# Reviewing a nanobody interface with the ATP synthase epsilon chain

The target was the epsilon chain of ATP synthase from Bacteroidota, a small subunit of the enzyme's central stalk. Its site was mostly loop, mixing hydrophobic and charged side chains with exposed backbone.

Target sequence: MSLQLQIITPEQVIFDAEVDSVVVPGKKGRFQILTNHAPIVSTLETGKIEIISRTNQPISLDKSLLELSPADDKVLVLNVTGGILEFNNNKCIILAD

The starting binder was a 126-residue nanobody: QVQLVESGGGLVQAGGSLRLSCAVSGRTSNVRYQGWFRQAPGKEREFVAGILLRSGRTYVADSAKGRFTISRDNAKNSVYLQMDSLKPEDTALYYCAAQDARGNSRIGDADDFDYWGQGTQVTVSS

This is the structural model for those sequences.
């Protein structure tokens, strides 16, 4: 099962693809969004967004900001200074700073 | 040291195909992620595709999506770029590049690639 993740900055769309989960730096600590997570709107703190995908299909990216995780080939990393996350109906939209 | 040698460039008509190869030698255990960049005259060097050598996961620039496929053959220490449905806009010098496992890790930022080949020319005529 997967969710649709879209990550947008004021300048560009950073990521737009189906993924298995995303881990974000919320106000109360890091938390993970999976499929069928309850609807949520959350403010993000400075930290790392981790994008977890097990698919072997090529991922089309704006590659200037995304990093490979040193620990896990299935994980991409985006460093953010803040943002807003909205999740509903298996679609996660992050407006990142 | 890591050495990268490209081959397979040439002249091709629009709509045609080419397969680029990149042979890696030297301390190949230092290389985790390998990719292709290209540079057309008057333009900045741009990311085309990349591959994580252990897992085989791939990333592709939007301009190459659906047309170019990166693959690897770890037994031969080689990475390939299959280029289909070529357009005149694909005309460029194509570079093989690699990230050192201990280095920076941005997927498509040329500044984060530590090892570079000399390039192979691809020319697509209309």
């Amino acid at each position: 099962m997967s969710l649709q993740l879209q990550i947008i900055t004021p300048e560009q769309v950073i990521f737009d693809a189906e993924v298995d989960s995303v881990v974000v730096p919320g106000k109360k600590g890091r938390f993970q969004i999976l499929t069928n997570h309850a609807p949520i709107v959350s403010t993000l703190e400075t930290g790392k967004i981790e994008i977890i995908s097990r698919t072997n299909q090529p991922i089309s990216l704006d590659k200037s900001l995304l990093e490979l995780s040193p620990a896990d080939d299935k994980v991409l990393v985006l460093n953010v200074t803040g943002g807003i996350l909205e999740f509903n109906n298996n679609k996660c939209i992050i407006l990142a700073d | 040291q890591v050495q990268l040698v490209e081959s397979g460039g040439g002249l091709v008509q629009a709509g045609g195909s080419l397969r680029l190869s990149c042979a890696v030698s030297g301390r190949t255990s230092n290389v985790r992620y390998q990719g292709w960049f290209r540079q057309a005259p008057g333009k900045e060097r741009e990311f085309v595709a990349g591959i994580l050598l252990r897992s085989g996961r791939t990333y592709v620039a939007d301009s190459a999506k659906g047309r170019f496929t990166i693959s690897r053959d770890n037994a031969k220490n080689s990475v390939y770029l299959q280029m289909d449905s070529l357009k005149p806009e694909d005309t460029a010098l194509y570079y093989c590049a690699a990230q050192d496992a201990r280095g920076n890790s941005r997927i498509g930022d040329a500044d984060d690639f530590d090892y570079w080949g000399q390039g192979t020319q691809v020319t697509v005529s209309s």

Residues are numbered sequentially along each chain, not by an antibody scheme. All structures and effects on binding reported here came from computation, not experiment. Each step changed one binder residue in the parent, meaning the best design so far.

## CDR3 and CDR2 along the target's loops

The first step was N104Y in CDR3, where the asparagine had no steady contact with the target. The variant outperformed the starting design in silico and became the parent. The tyrosine lay against target K48, E67, S69, P70 and V77, although binder S105 lost its packing and a hydrogen bond at target L68. The broad ring probably covered enough unused surface to outweigh that loss.

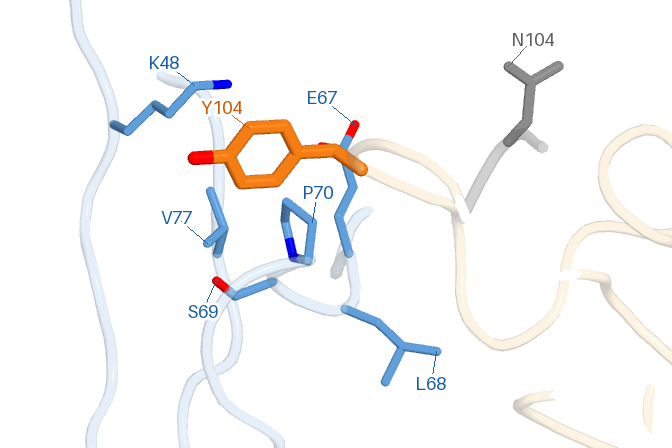
N104Y near target K48, E67, P70 and V77, with the old binder laid onto the new pose, the old side chain gray, the new one orange and target residues blue. In every panel, a dashed line is a polar contact in that particular model; the description keeps to bonds found in a majority of the models.

R106P replaced a CDR3 arginine that rested on target E67. The predicted effect was strongly negative, and no reliable binding pose emerged. Proline removed a positive charge beside the glutamate and may also have distorted the backbone between binder S105 and I107, both hydrogen-bonded to the target's main chain.

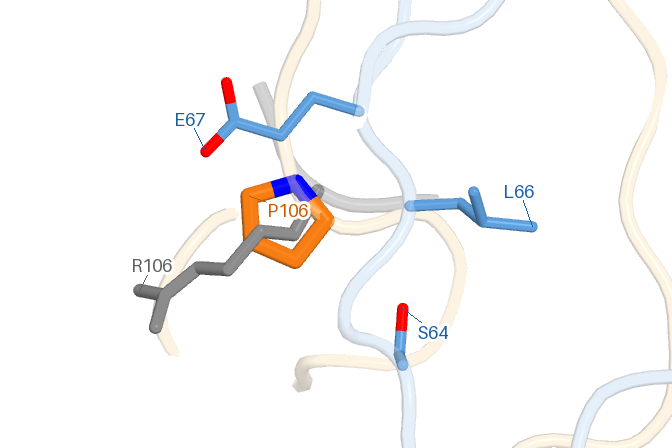
R106P laid onto the parent's pose, near target S64, L66 and E67.

In CDR2, R57D changed an arginine that hydrogen-bonded to the backbone of target S53, T55 and D73 and touched N56 and K74. It underperformed badly in silico, and the complex could not be modelled with confidence. Aspartate lacks arginine's reach and hydrogen-bond donors, and target D73 would probably repel it.

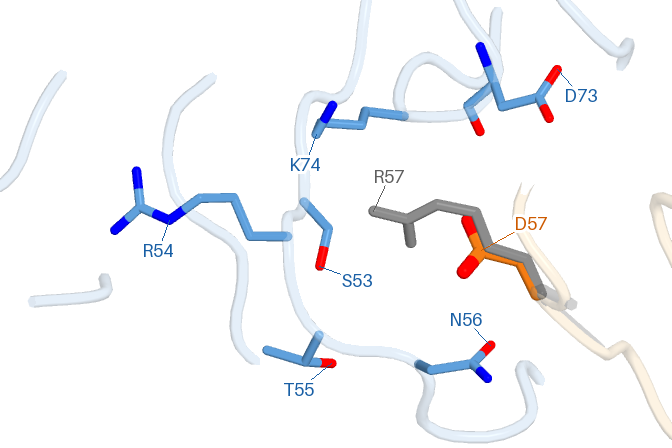
R57D laid onto the parent's pose, near target S53, T55, D73 and K74.

Back in CDR3, G108V added a side chain where glycine only grazed target S64. The predicted effect was positive, and the change was carried forward. Valine packed against target L61, K63 and S64, while binder V60 gained contact with target S60, and binder I107 with target E67. A compact hydrophobic group seemed to fill vacant space beside L61.

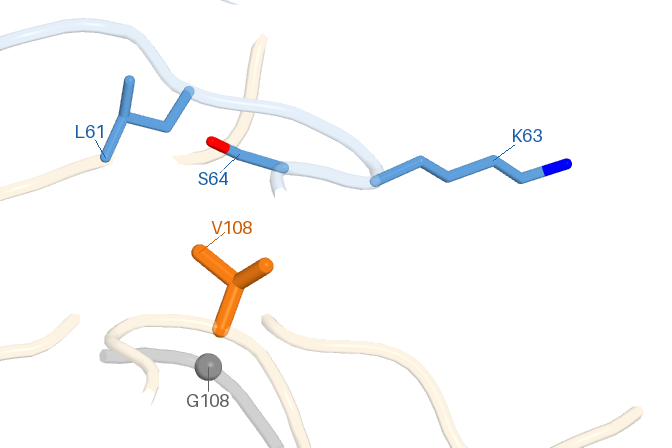
G108V beside target L61, K63 and S64.

R106L returned to the arginine that now lay against target L65 and E67. This variant fell far below the parent in silico, with no dependable pose. Leucine allows an ordinary backbone, so proline's rigidity was unlikely to be the whole explanation at this position. Arginine's length and charge probably mattered too.

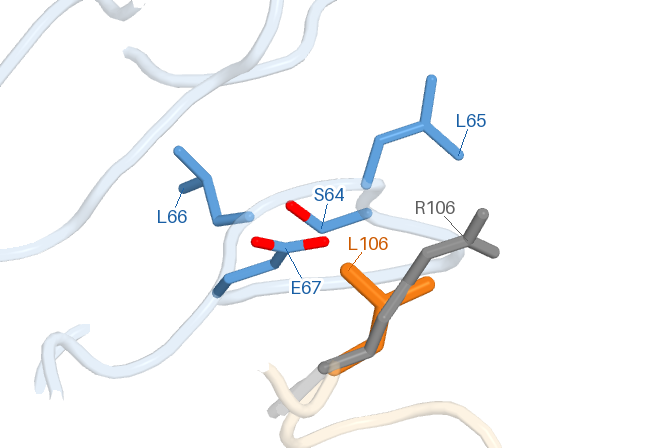
R106L laid onto the parent's pose, near target L65, L66 and E67.

## Side chains around target L68

L52Y enlarged a CDR2 leucine that contacted target L68 and D73. Its predicted effect was large and negative. Tyrosine kept both contacts and binder R57 gained one with target I59, but binder R32 lost its salt bridge to target D73 and its hydrogen bond to the S69 backbone. The ring may have crowded R32 out of place.

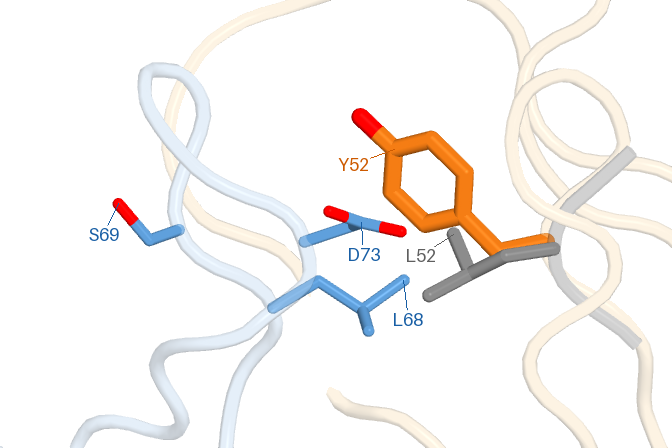
L52Y beside target L68, S69 and D73.

Y59N shortened a CDR2 tyrosine that spanned the hydrophobic patch of target I59, L61, L68 and L76. The variant underperformed by a wide margin in silico. Asparagine only brushed I59 and L61. Binder V60 also lost its backbone bond to target I59 and its contact with S60, and binder V108 lost touch with target K63. The ring apparently both covered the patch and steadied neighbouring contacts.

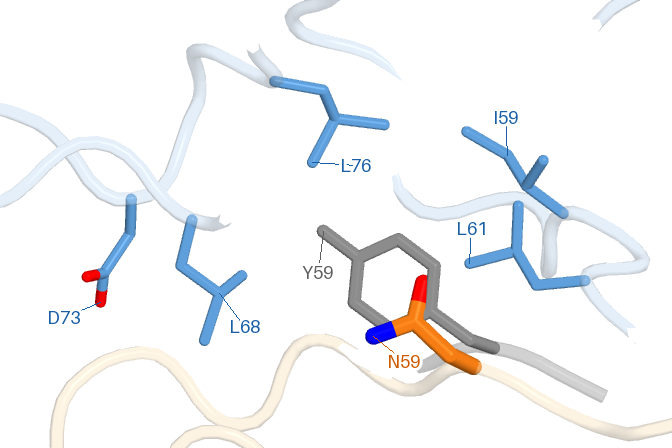
Y59N facing target I59, L61, L68 and L76.

In CDR1, Y33I replaced a tyrosine resting on target L68. Here too the predicted effect was strongly negative. Isoleucine still reached L68, and binder R57 picked up target I59, but binder I107 lost its packing on target L61 and L66 and its backbone bond to L66. This suggested that Y33 helped hold CDR3 in position.

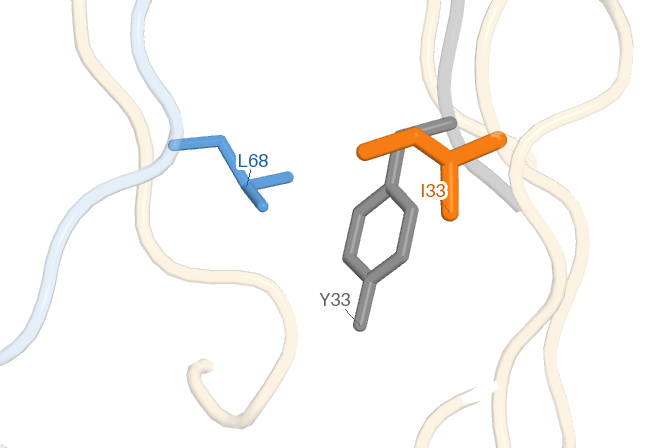
Y33I beside target L68.

I107Y altered the CDR3 residue that touched target L61, L66, E67, L68 and L76 and paired with the L66 backbone. It greatly underperformed the parent in silico and gave no trustworthy pose. Tyrosine was probably too bulky for the space among these leucines.

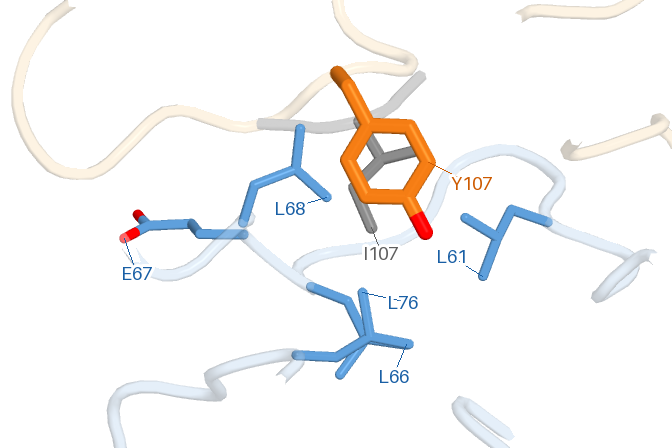
I107Y among target L61, L66, L68 and L76.

I107L exchanged the same isoleucine, seated among those leucines, for its isomer. The predicted effect was negative, though less severe than with tyrosine. Leucine kept the backbone bond and the leucine contacts but no longer touched target E67, and binder Y59 lost contact with target L68. Branching, as well as size, appeared to matter here.

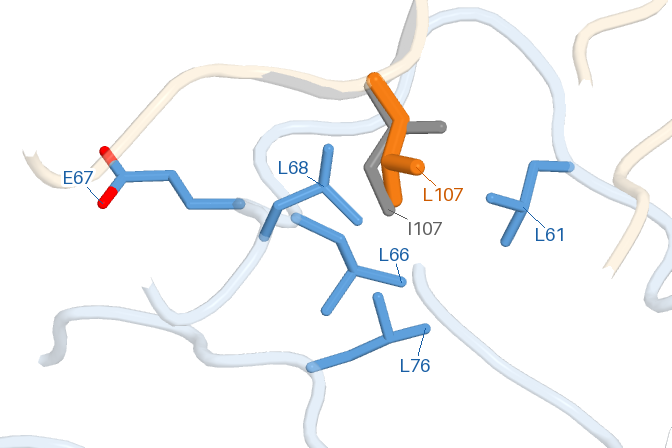
I107L among target L61, L66, E67, L68 and L76.

S105D changed a CDR3 serine whose backbone hydrogen-bonded to that of target L68. The variant underperformed heavily in silico, leaving its placement uncertain. A negative charge close to target E67 and the hydrophobic L68 may have disrupted the backbone pairing.

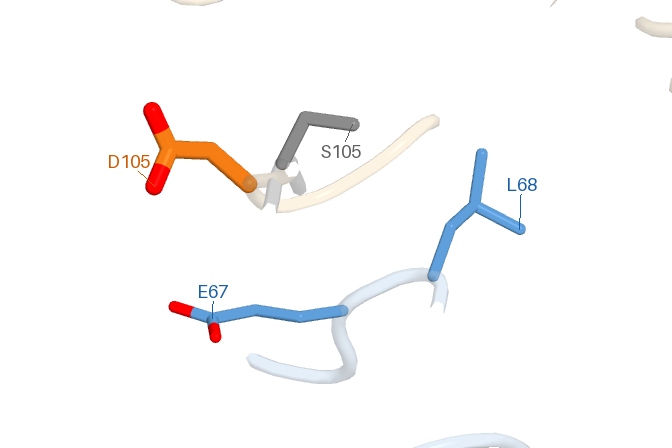
S105D laid onto the parent's pose, near target E67 and L68.

## The acidic rim and the backbone pairings

R106T put a short polar residue in place of the arginine lying on target L65 and E67. Its predicted effect was negative, but milder than that of proline or leucine. Threonine made only glancing contact with target L66 and E67. All these substitutions were consistent with a preference for a long, positive side chain, although the contacts did not explain why threonine was better tolerated.

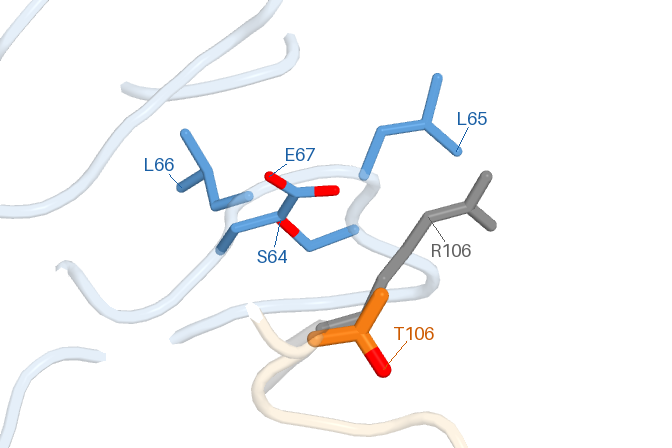
R106T near target L65, L66 and E67.

R32A trimmed the CDR1 arginine that formed a salt bridge with target D73 and a hydrogen bond to the S69 backbone. The design underperformed sharply in silico, and no pose could be assigned with confidence. Alanine can make neither side-chain interaction. Together with L52Y, this pointed to R32 as an anchor.

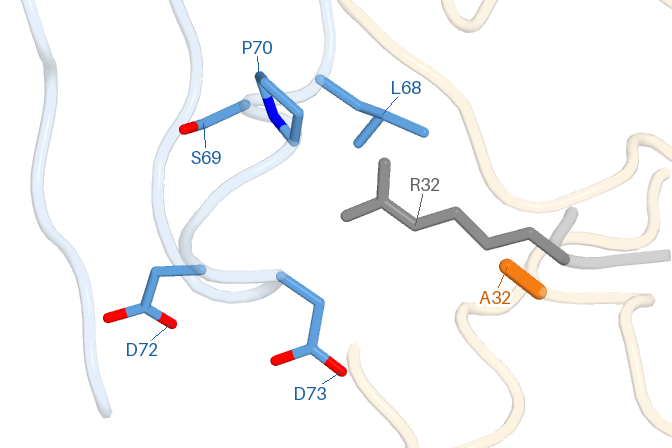
R32A near target S69, P70, D72 and D73.

Y59R placed arginine where the CDR2 tyrosine covered target I59, L61, L68 and L76. A large negative effect was predicted, without a reliable pose. Arginine offered length but would bring a charge into a hydrophobic patch. Like Y59N, it suggested a need for a broad, largely nonpolar face.

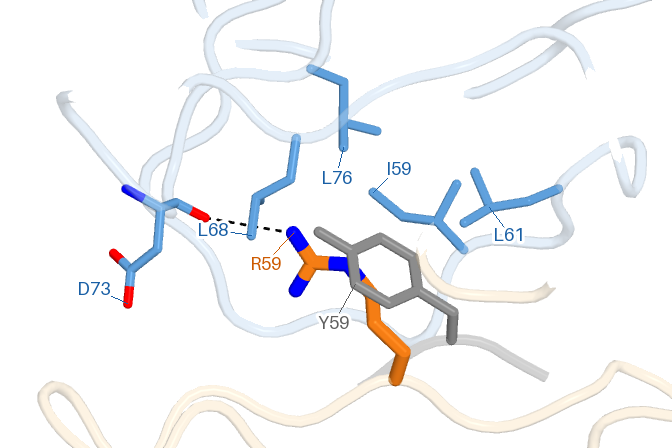
Y59R facing target I59, L61, L68 and L76.

T58M changed a CDR2 threonine whose only contact was a backbone hydrogen bond with target I59. It outperformed the parent in silico and took its place. Methionine preserved the bond and packed against target P58, while binder R57 gained contact with target I59. The longer, flexible side chain probably added nonpolar contact without straining the pairing.

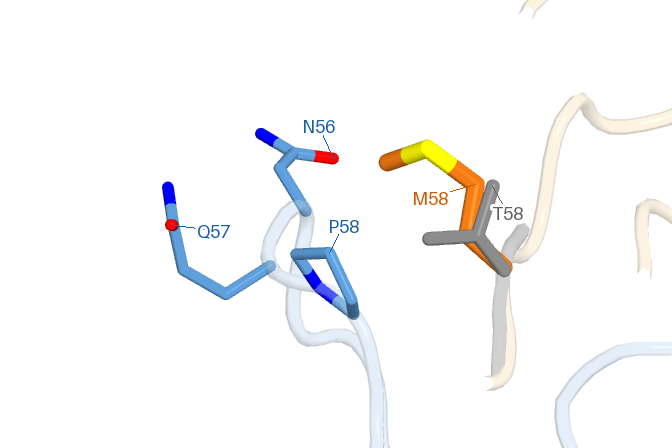
T58M beside target N56, Q57 and P58.

S105I put a branched hydrophobic residue at the CDR3 serine paired with the backbone of target L68. The predicted effect was negative, though smaller than aspartate's. Isoleucine kept the bond and added packing on L68, but binder R106 lost contact with target L65, and binder R57 traded target I59 for K74. The added bulk may have shifted the interface, so a small, neutral residue seemed to suit this position best.

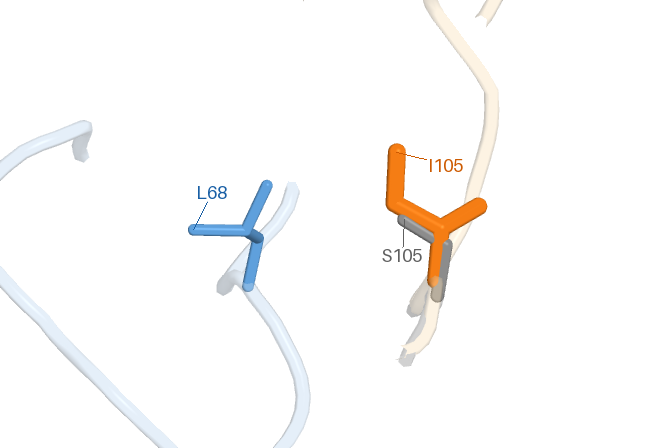
S105I beside target L68.

## The interface as a whole

The best design carried T58M, N104Y and G108V. It far outperformed the starting nanobody in silico, and its interface was predicted with confidence.

Final sequence: QVQLVESGGGLVQAGGSLRLSCAVSGRTSNVRYQGWFRQAPGKEREFVAGILLRSGRMYVADSAKGRFTISRDNAKNSVYLQMDSLKPEDTALYYCAAQDARGYSRIVDADDFDYWGQGTQVTVSS

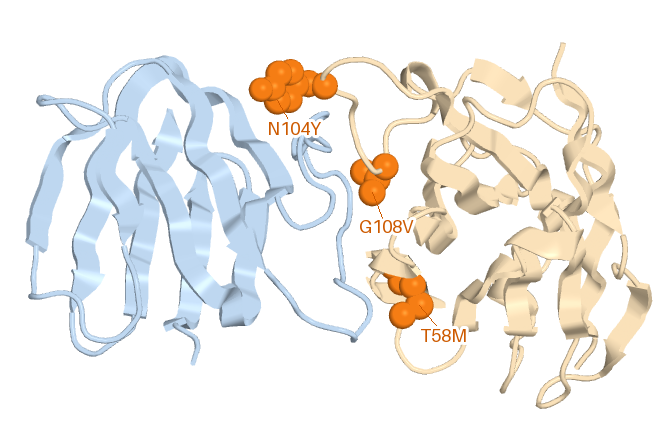
The final complex, with the target pale blue, the binder pale orange and the side chains that differ from the start as orange spheres.

The predictions favored a closely fitted hydrophobic center, with binder Y33, L52, Y59 and I107 gathered around target L68, and the latter two reaching L61 and L76. Backbone pairing flanked it: binder M58 and V60 bonded to target I59, and binder S105 and I107 to target L68 and L66, respectively.

Around that center, the models preferred arginine at binder positions 32 and 57, near target D73, and at 106, which formed a salt bridge with target E67 in the final model. The predicted gains came from side chains that had been doing little: an aromatic ring at binder 104 against target P70 and V77, a small hydrophobic group at 108 beside target L61, and a flexible nonpolar chain at 58 against target P58.

The predictions argued against removing those arginines, adding negative charge at binder 57 or 105, adding bulk at 52, 105 or 107, and giving up the rings at 33 and 59. At 107, even the change from isoleucine to leucine was disfavored.